Side-chain replacements in a minibinder against a trypanosomatid thioesterase domain-containing protein

The starting design was an 83-residue minibinder, modelled with its fourth strand paired along the N-terminal strand of its target, a thioesterase domain-containing protein from Trypanosomatidae. All structures and outcomes here came from computational prediction, and none was confirmed by experiment.

Target sequence, possibly one domain of the protein: MKGTRFLLNSVIVEQATAAAHQIMDHPRNYSAALLSTVLFSPERIQERPEGTLVFPWAAKRGSHNSVKSVHGGALSSLADAFTKIHVRAHLPQTCVESVSLEISFLSAVFEDKKCNCVTRLMRQEGAIVFTDFSFEDENSGEVYARGTHILTASPRIGS

Starting binder: SEKEKVLKLVEELFPRHPELLSKGLPNPKVPPSYETPDVKALEMRLRNGIFYFKAAVKDDNGKERIYRGVIEEDGDVFVRIFN

Here is the predicted structure of the unmutated complex.
Amino acid sequence: MKGTRFLLNSVIVEQATAAAHQIMDHPRNYSAALLSTVLFSPERIQERPEGTLVFPWAAKRGSHNSVKSVHGGALSSLADAFTKIHVRAHLPQTCVESVSLEISFLSAVFEDKKCNCVTRLMRQEGAIVFTDFSFEDENSGEVYARGTHILTASPRIGS
Amino acid sequence: SEKEKVLKLVEELFPRHPELLSKGLPNPKVPPSYETPDVKALEMRLRNGIFYFKAAVKDDNGKERIYRGVIEEDGDVFVRIFN
Repeated sequence: MKGTRFLLNSVIVEQATAAAHQIMDHPRNYSAALLSTVLFSPERIQERPEGTLVFPWAAKRGSHNSVKSVHGGALSSLADAFTKIHVRAHLPQTCVESVSLEISFLSAVFEDKKCNCVTRLMRQEGAIVFTDFSFEDENSGEVYARGTHILTASPRIGS
Repeated sequence: SEKEKVLKLVEELFPRHPELLSKGLPNPKVPPSYETPDVKALEMRLRNGIFYFKAAVKDDNGKERIYRGVIEEDGDVFVRIFN
């Protein structure tokens, strides 16, 4: 039997968790469909110093294809989703849209590995938000992929 | 302690409801089945192979706090205060 972990809480972690649930519970949302293809629990989101969030995830076991690695397109889509969750945690009540996403694929991510997507909110200049992200092995810290994501966060219409 | 109360809740919920780990019912609603003077299970559901729970737990001063957690398919449990 595995153990029970009591995770630290903060306002930002609560807001990130809520944002993730809102996305995952929204019917027909592309990010909801994407996040359902991996093992990801919003309750496992963690905070690190200096504006850093950690999104633990793993590819679902049971893919018996000859290739046991995660496609780069899936990593790019996860980076998009996780950085948007991070921005929404800090800037609730905004519409968050992608402007530019750059990703470098450094080594393969295998389906049986537990991974972290580590995101940082680097800065905000007006409505422009600069983030970066790194996909890392949970145990070894090996960096599988990393990049940057520039987004806009504009006020929600409807008030 | 609050943590020990939550651990007892997890031990009672997990063995009693193995059917919640079935893949045939996305987001099934399961009524709370565990209650002590200090701990009450409020909500349980299954989503994407992960068992989510919500419980009210009284601290040493009698103040009620809401705990949320997950039991993953491999038996790992993660718990945090959400309010």

Binder residues V77 and V79 made backbone hydrogen bonds with the target's G3, R5 and L7, while the binder's R80 reached the backbone of target L8, E43 and I45. From the binder's first helix, K3, V6 and L7 gathered around target F6. Salt bridges joined binder R47, E72 and D76 to target D25, R44 and K114, respectively. Each variant was made from and compared with the incumbent, meaning the best design up to that point.

The replacement E72Q left the prediction essentially unchanged and was not kept. On the binder's third strand, the glutamate had formed a hydrogen bond with target S41 and a salt bridge with target R44. Glutamine, similar in size but neutral, hydrogen-bonded to R44 instead, which suggests that a negative charge was not required here.

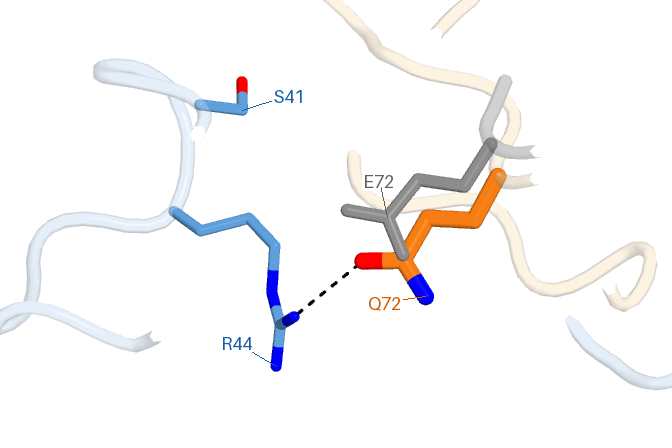
E72Q beside target S41 and R44, with the old side chain in gray, the new one in orange and the target's residues in blue. In every panel, a dashed line is a polar contact in that particular model; the description keeps to bonds found in a majority of the models.

Together, K3I, L7Q and V77Y produced a large predicted loss, and the starting design stayed. Binder K3 and L7 had rested against target F6, and L7 and V77 against target T4. The variant could not be placed reliably, so its contacts are unknown. A polar glutamine in the helix or a bulky tyrosine in the paired strand may have disturbed the fit, but the effects were not separated.

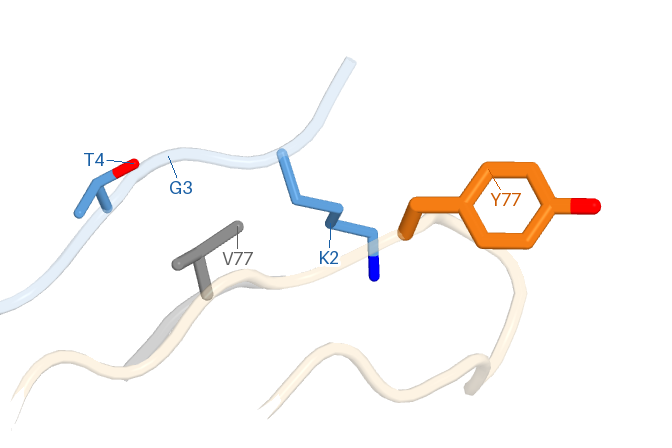
V77Y near target K2, G3 and T4, with the variant laid onto the earlier design's pose.

F14K, D76E and V77A brought a large predicted gain, and this variant became the incumbent. In the first helix, K14 grazed target K2, where phenylalanine had made no lasting contact. The longer acid at position 76 paired with target R5 in place of K114. A77 preserved valine's backbone bonds to target G3 and R5 and its contact with T4. A smaller side chain may let the strands settle together more easily, although any of the three could have contributed.

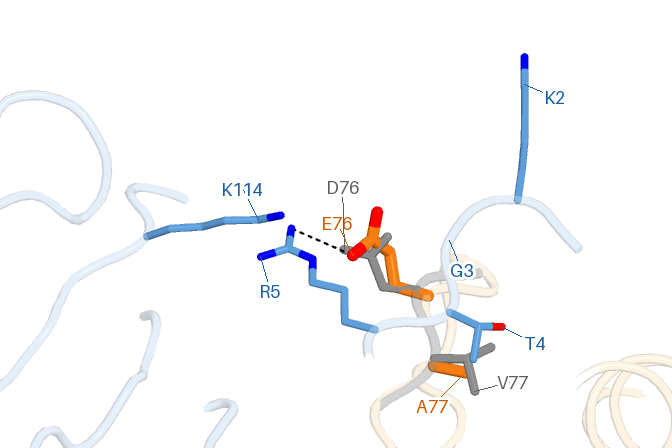
V77A and D76E with target K2, G3, T4, R5 and K114.

With L7W there was neither a predicted gain nor a loss, so leucine remained. It had lain against target M1, T4 and F6. Tryptophan retained M1 and hydrogen-bonded to the backbone of target K2, while binder Y67 came into contact with F6. The larger ring appears to have traded one set of contacts for another of similar value.

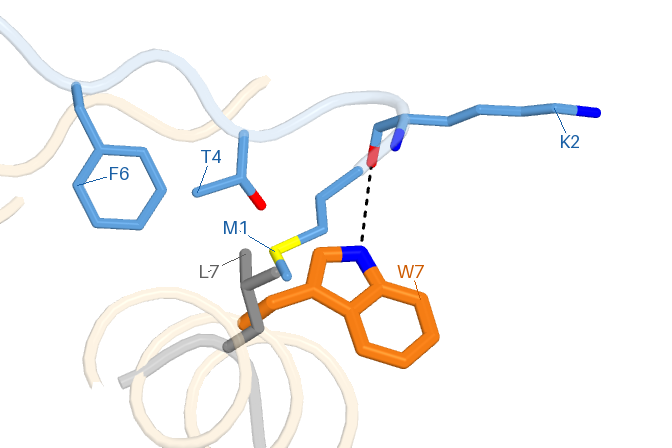
L7W among target M1, K2, T4 and F6.

The variant carrying E76Y, F78Y and R80N, all on the fourth strand, showed a predicted loss and was dropped. Y76 lay against target G3 and R5 without the salt bridge, while Y78 kept phenylalanine's contacts and added a hydrogen bond to target R44. N80 bonded to target N9 but lacked arginine's bonds to the backbone of L8, E43 and I45. Binder R68 also lost a salt bridge with target E43. Asparagine's shorter reach is one plausible cause, and the missing charge pairs are another.

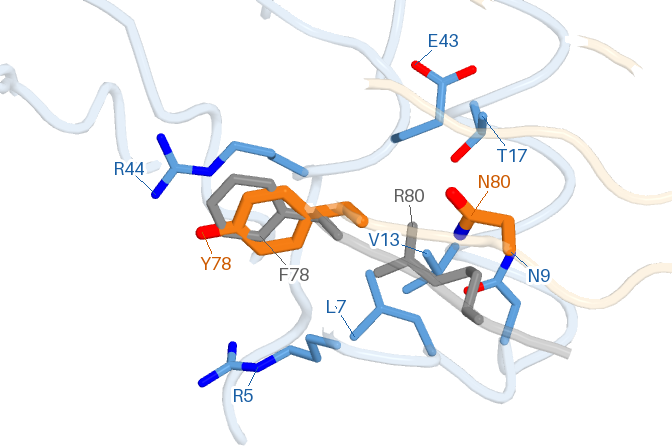
R80N and F78Y with target R5, L7, N9, V13, T17, E43 and R44.

N48D made no appreciable difference to the prediction, and the incumbent stood. The asparagine, in a binder loop, had touched target S36. Aspartate instead met target L39 and formed a salt bridge with K60, and binder Y52 picked up a hydrogen bond to target S41. Charged groups must shed water to pair, which may explain why the new bridge brought no net benefit.

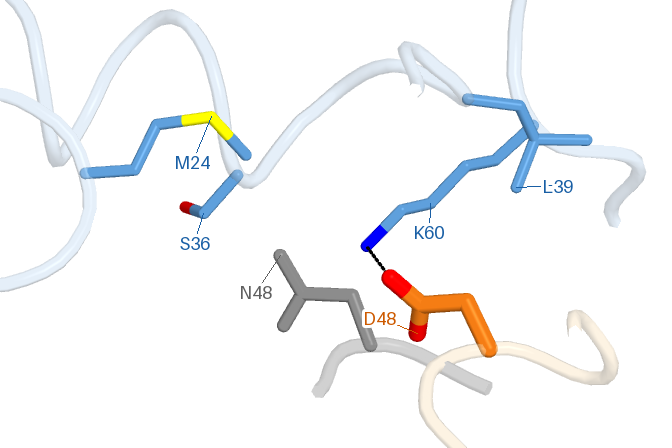
N48D near target M24, S36, L39 and K60.

F82I gave a predicted gain and was carried forward. Next to the binder's C terminus, phenylalanine had only brushed target N9 and E14, whereas isoleucine settled against E14. Elsewhere, binder R68 gained a salt bridge with target E14 and packing against E43, and binder Y67 reached target F6. The more compact side chain may have fitted better beside the target helix and let its neighbours engage.

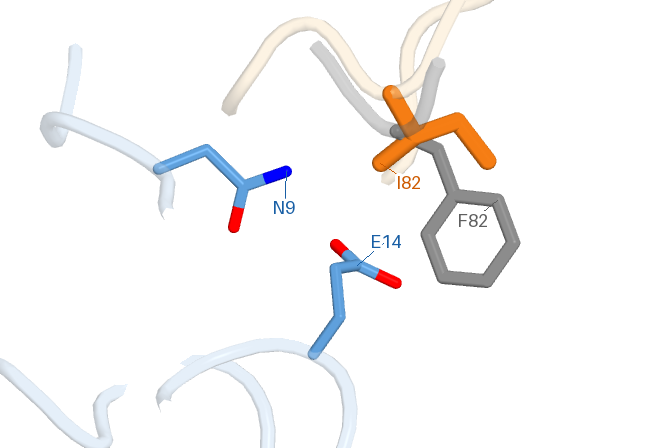
F82I beside target N9 and E14.

Combining P26L, A77V and I82L led to a predicted loss, and none was retained. Binder loop position 26 had no persistent target contact with either residue. V77 made the same contacts as alanine, while L82 only skimmed target N9 and E14. The bridge from binder R68 to target E14 disappeared, as did the contact of binder D74 with target K2. Looser packing at 82 or renewed bulk at 77 could account for this, as could a more flexible loop without its proline.

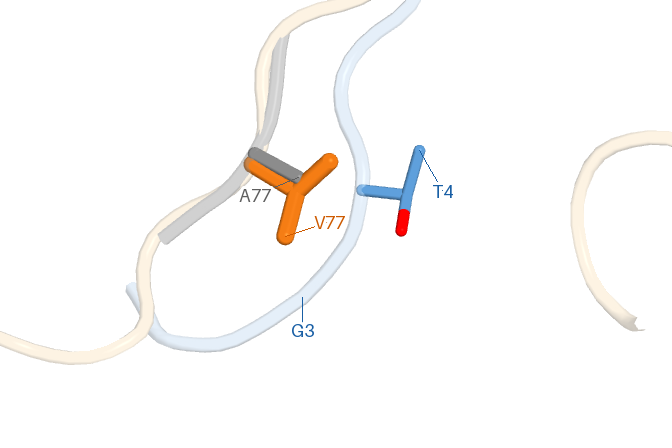
A77V next to target G3 and T4.

The prediction for Y52K was level with the incumbent, which stayed. On the binder's second strand, tyrosine had spanned target H21, P42 and E43, whereas lysine engaged only E43, adding a salt bridge. Binder R45 and R47 lost their hydrogen bonds to target H21, and R45 its bridge to D25. New contacts from binder V70 and E72 to target R44, and from E72 to target K114, may have compensated.

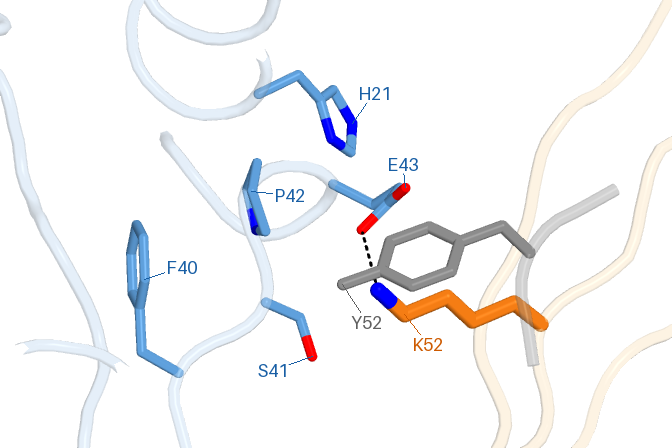
Y52K with target H21, F40, S41, P42 and E43.

V6S, A77M and R80P resulted in a large predicted loss and were discarded. No dependable arrangement of the complex emerged, so any explanation rests on the earlier contacts. Serine offers less nonpolar surface to target F6 than valine did, and methionine adds bulk beside target T4. Proline cannot replace arginine's hydrogen bonds to the target backbone, and it also tends to distort a strand.

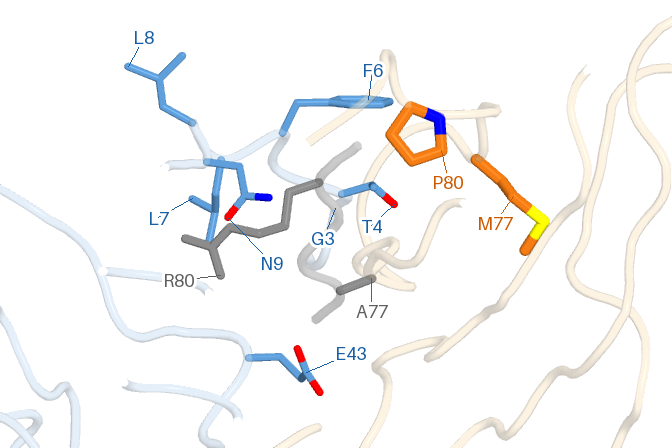
R80P and A77M, with the variant laid onto the earlier design's pose, near target G3, T4, F6, L7, L8, N9 and E43.

For L7Y, K14Q and R80Y, the outcome was a large predicted loss, leaving the incumbent in place. Binder L7 had touched target T4 and F6, K14 had been at the fringe of target K2, and R80 had tied two stretches of target backbone together. This variant also lacked a trustworthy placement. Since position 7 had tolerated tryptophan, suspicion falls more on the removal of R80, though that was not tested alone.

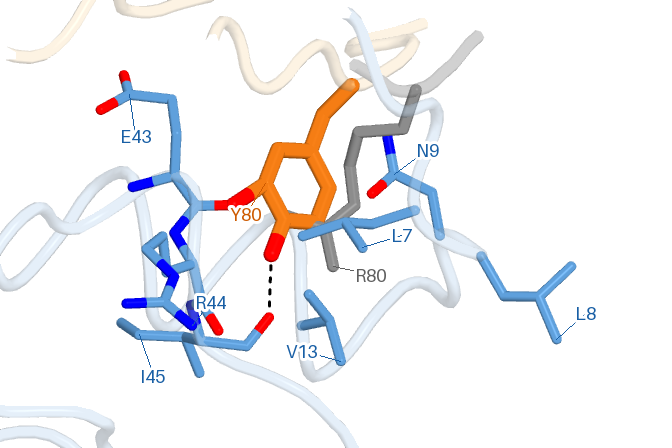
R80Y with target L7, L8, N9, V13, E43, R44 and I45.

Y52M came out about even in the prediction and was not adopted. Methionine kept the contact with target E43 but gave up H21 and P42. Binder R45 let go of target H21, while binder N48 gained hydrogen bonds to target K60 and the backbone of V38. Binder D74 moved from target K2 to K114. As with lysine, the ring at 52 seemed dispensable when the surrounding contacts could rearrange.

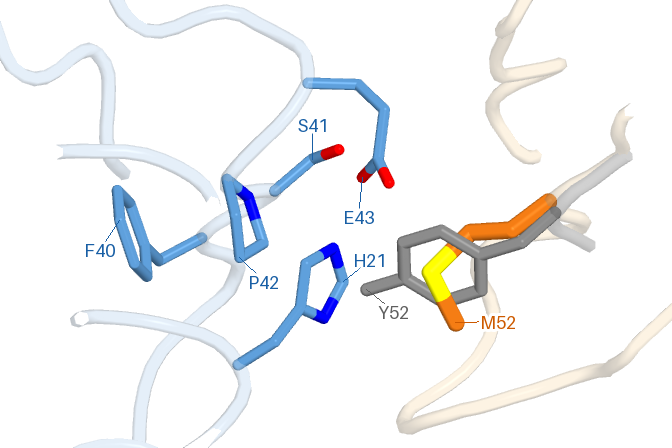
Y52M with target H21, F40, S41, P42 and E43.

R68N registered no clear predicted gain or loss, so arginine was retained. From the binder's third strand it had bridged to both E14 and E43 of the target, and the short, neutral asparagine scarcely reached E43. Despite the good match of charges, those salt bridges apparently added little.

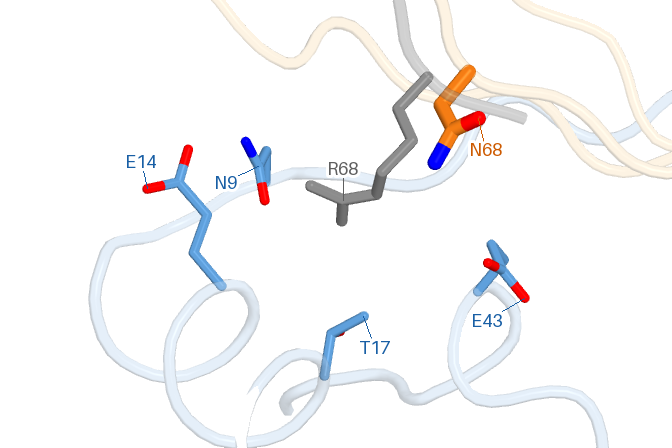
R68N near target N9, E14, T17 and E43.

P18K yielded a predicted gain and entered the incumbent. Neither residue made a consistent contact with the target, so the contacts do not explain the result. Position 18 lies in the binder's first helix, and exchanging proline for a residue with a backbone amide hydrogen may have favored that helix.

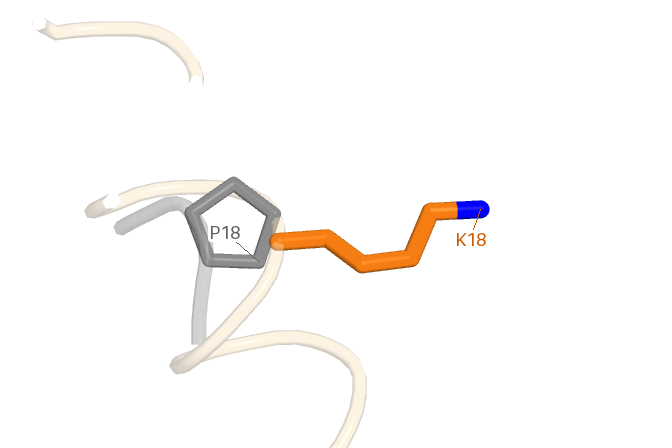
P18K, with no target residue close enough to be drawn.

A variant with V6L, R68H and D74Y suffered a large predicted loss and was set aside. Binder L6 still met target F6, but binder Y67 no longer did. H68 lost the bridges to target E14 and E43, and Y74, like the aspartate before it, made only glancing contact. Because R68N had shed the same bridges harmlessly, crowding around F6 or the removal of an acid near target K2 and K114 seems a likelier cause.

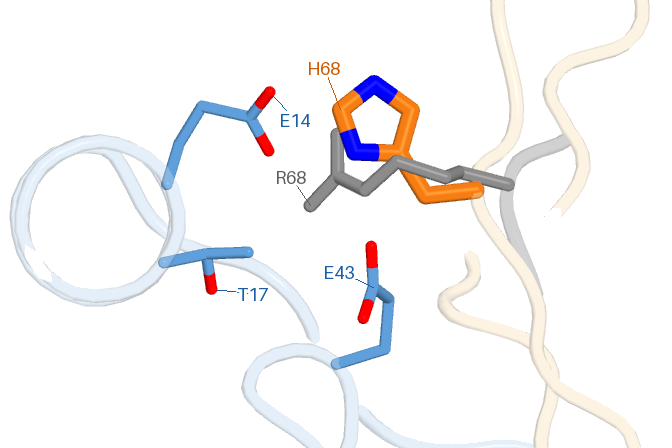
R68H beside target E14, T17 and E43.

Y67I, R68K and F78A were neutral overall in the prediction and were not carried forward. I67 lost touch with target F6, and K68 bridged only to target E43. A78 still reached target L7 and R44, though not R5. Contacts at the binder's C terminus thinned, while binder E72 gained packing against target R44 and binder D74 a bridge to target K114. Neither aromatic ring appeared essential in this combination.

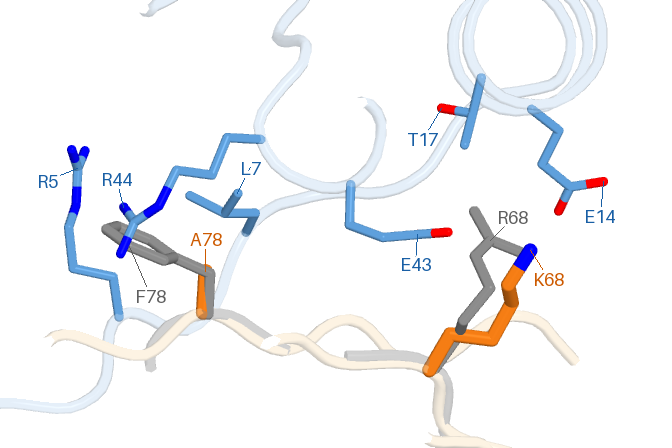
F78A and R68K with target R5, L7, E14, T17, E43 and R44.

After R45Y the prediction held steady, and the incumbent was unchanged. On the binder's first strand, arginine had hydrogen-bonded to target H21 and paired with D25, whereas tyrosine made only marginal contact with H21. Binder Y52 gained a hydrogen bond to target S41. Binder R47, which also engaged H21 and D25, may have made a second arginine redundant.

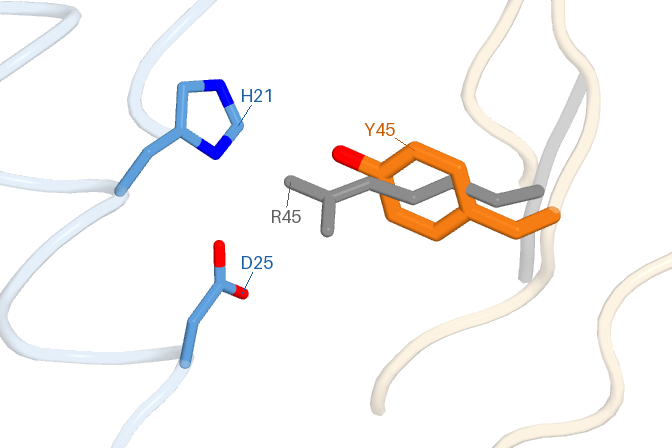
R45Y next to target H21 and D25.

R68A, E72F and E73P delivered a predicted gain, and all three were kept. A68 surrendered the bridges to target E14 and E43. F72 lay against target S41 and R44 in place of glutamate's polar bonds, and P73 stayed clear of the target. Binder D74 gained a salt bridge with target K2, and binder Y52 a hydrogen bond to S41, while binder R80 lost its bond to target L8 and binder I82 its packing on E14. An aromatic face can suit arginine's flat end group, and proline may have steadied the loop, but no replacement can be credited alone.

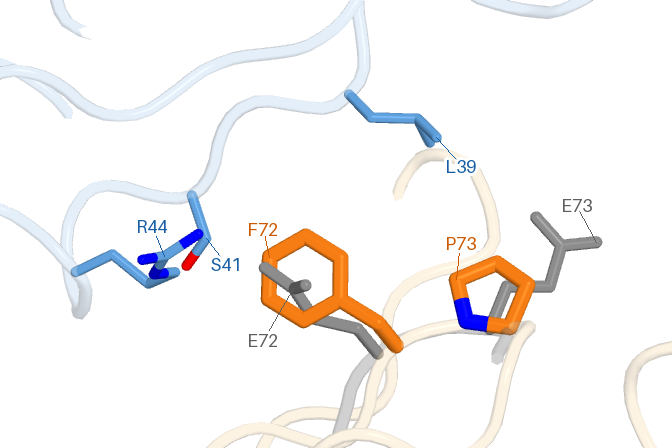
E72F and E73P with target L39, S41 and R44.

That variant was the best overall, with a confidently modelled interface and a large predicted gain over the start. It carried F14K, P18K, R68A, E72F, E73P, D76E, V77A and F82I.

Final binder: SEKEKVLKLVEELKPRHKELLSKGLPNPKVPPSYETPDVKALEMRLRNGIFYFKAAVKDDNGKERIYAGVIFPDGEAFVRIIN

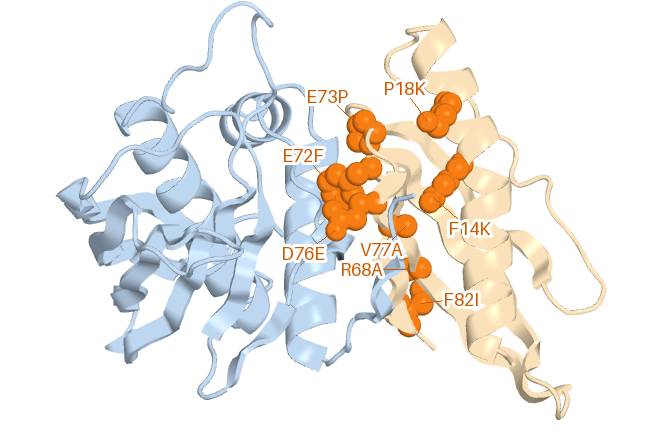
The whole final complex, with the target in pale blue, the binder in pale orange and the side chains that differ from the start as orange spheres.

For this target, the predictions favor a binder strand that pairs with the N-terminal backbone through positions 77 and 79, with I81 bonding to target N9. They favor alanine at 77 and the long, hydrogen-bonding arginine at 80. Every variant that enlarged 77 or replaced R80 was a predicted loss, so both moves look best avoided, although they always came with other replacements. Target F6 was served by nonpolar V6 and L7 on the binder's helix. Position 7 tolerated tryptophan, whereas both variants that altered V6 fared very poorly.

Around that core, the predictions favor isoleucine over phenylalanine at 82 and lysine over proline at 18, the two gains traced to single replacements. K14, E76, F72 and P73 have support only as members of groups. Binder positions 45, 48, 52 and 68 accepted different chemistry, and adding or removing a salt bridge there by a single replacement made little predicted difference. Keeping the strand pairing and its close fit appears to matter more than adding charge pairs around it.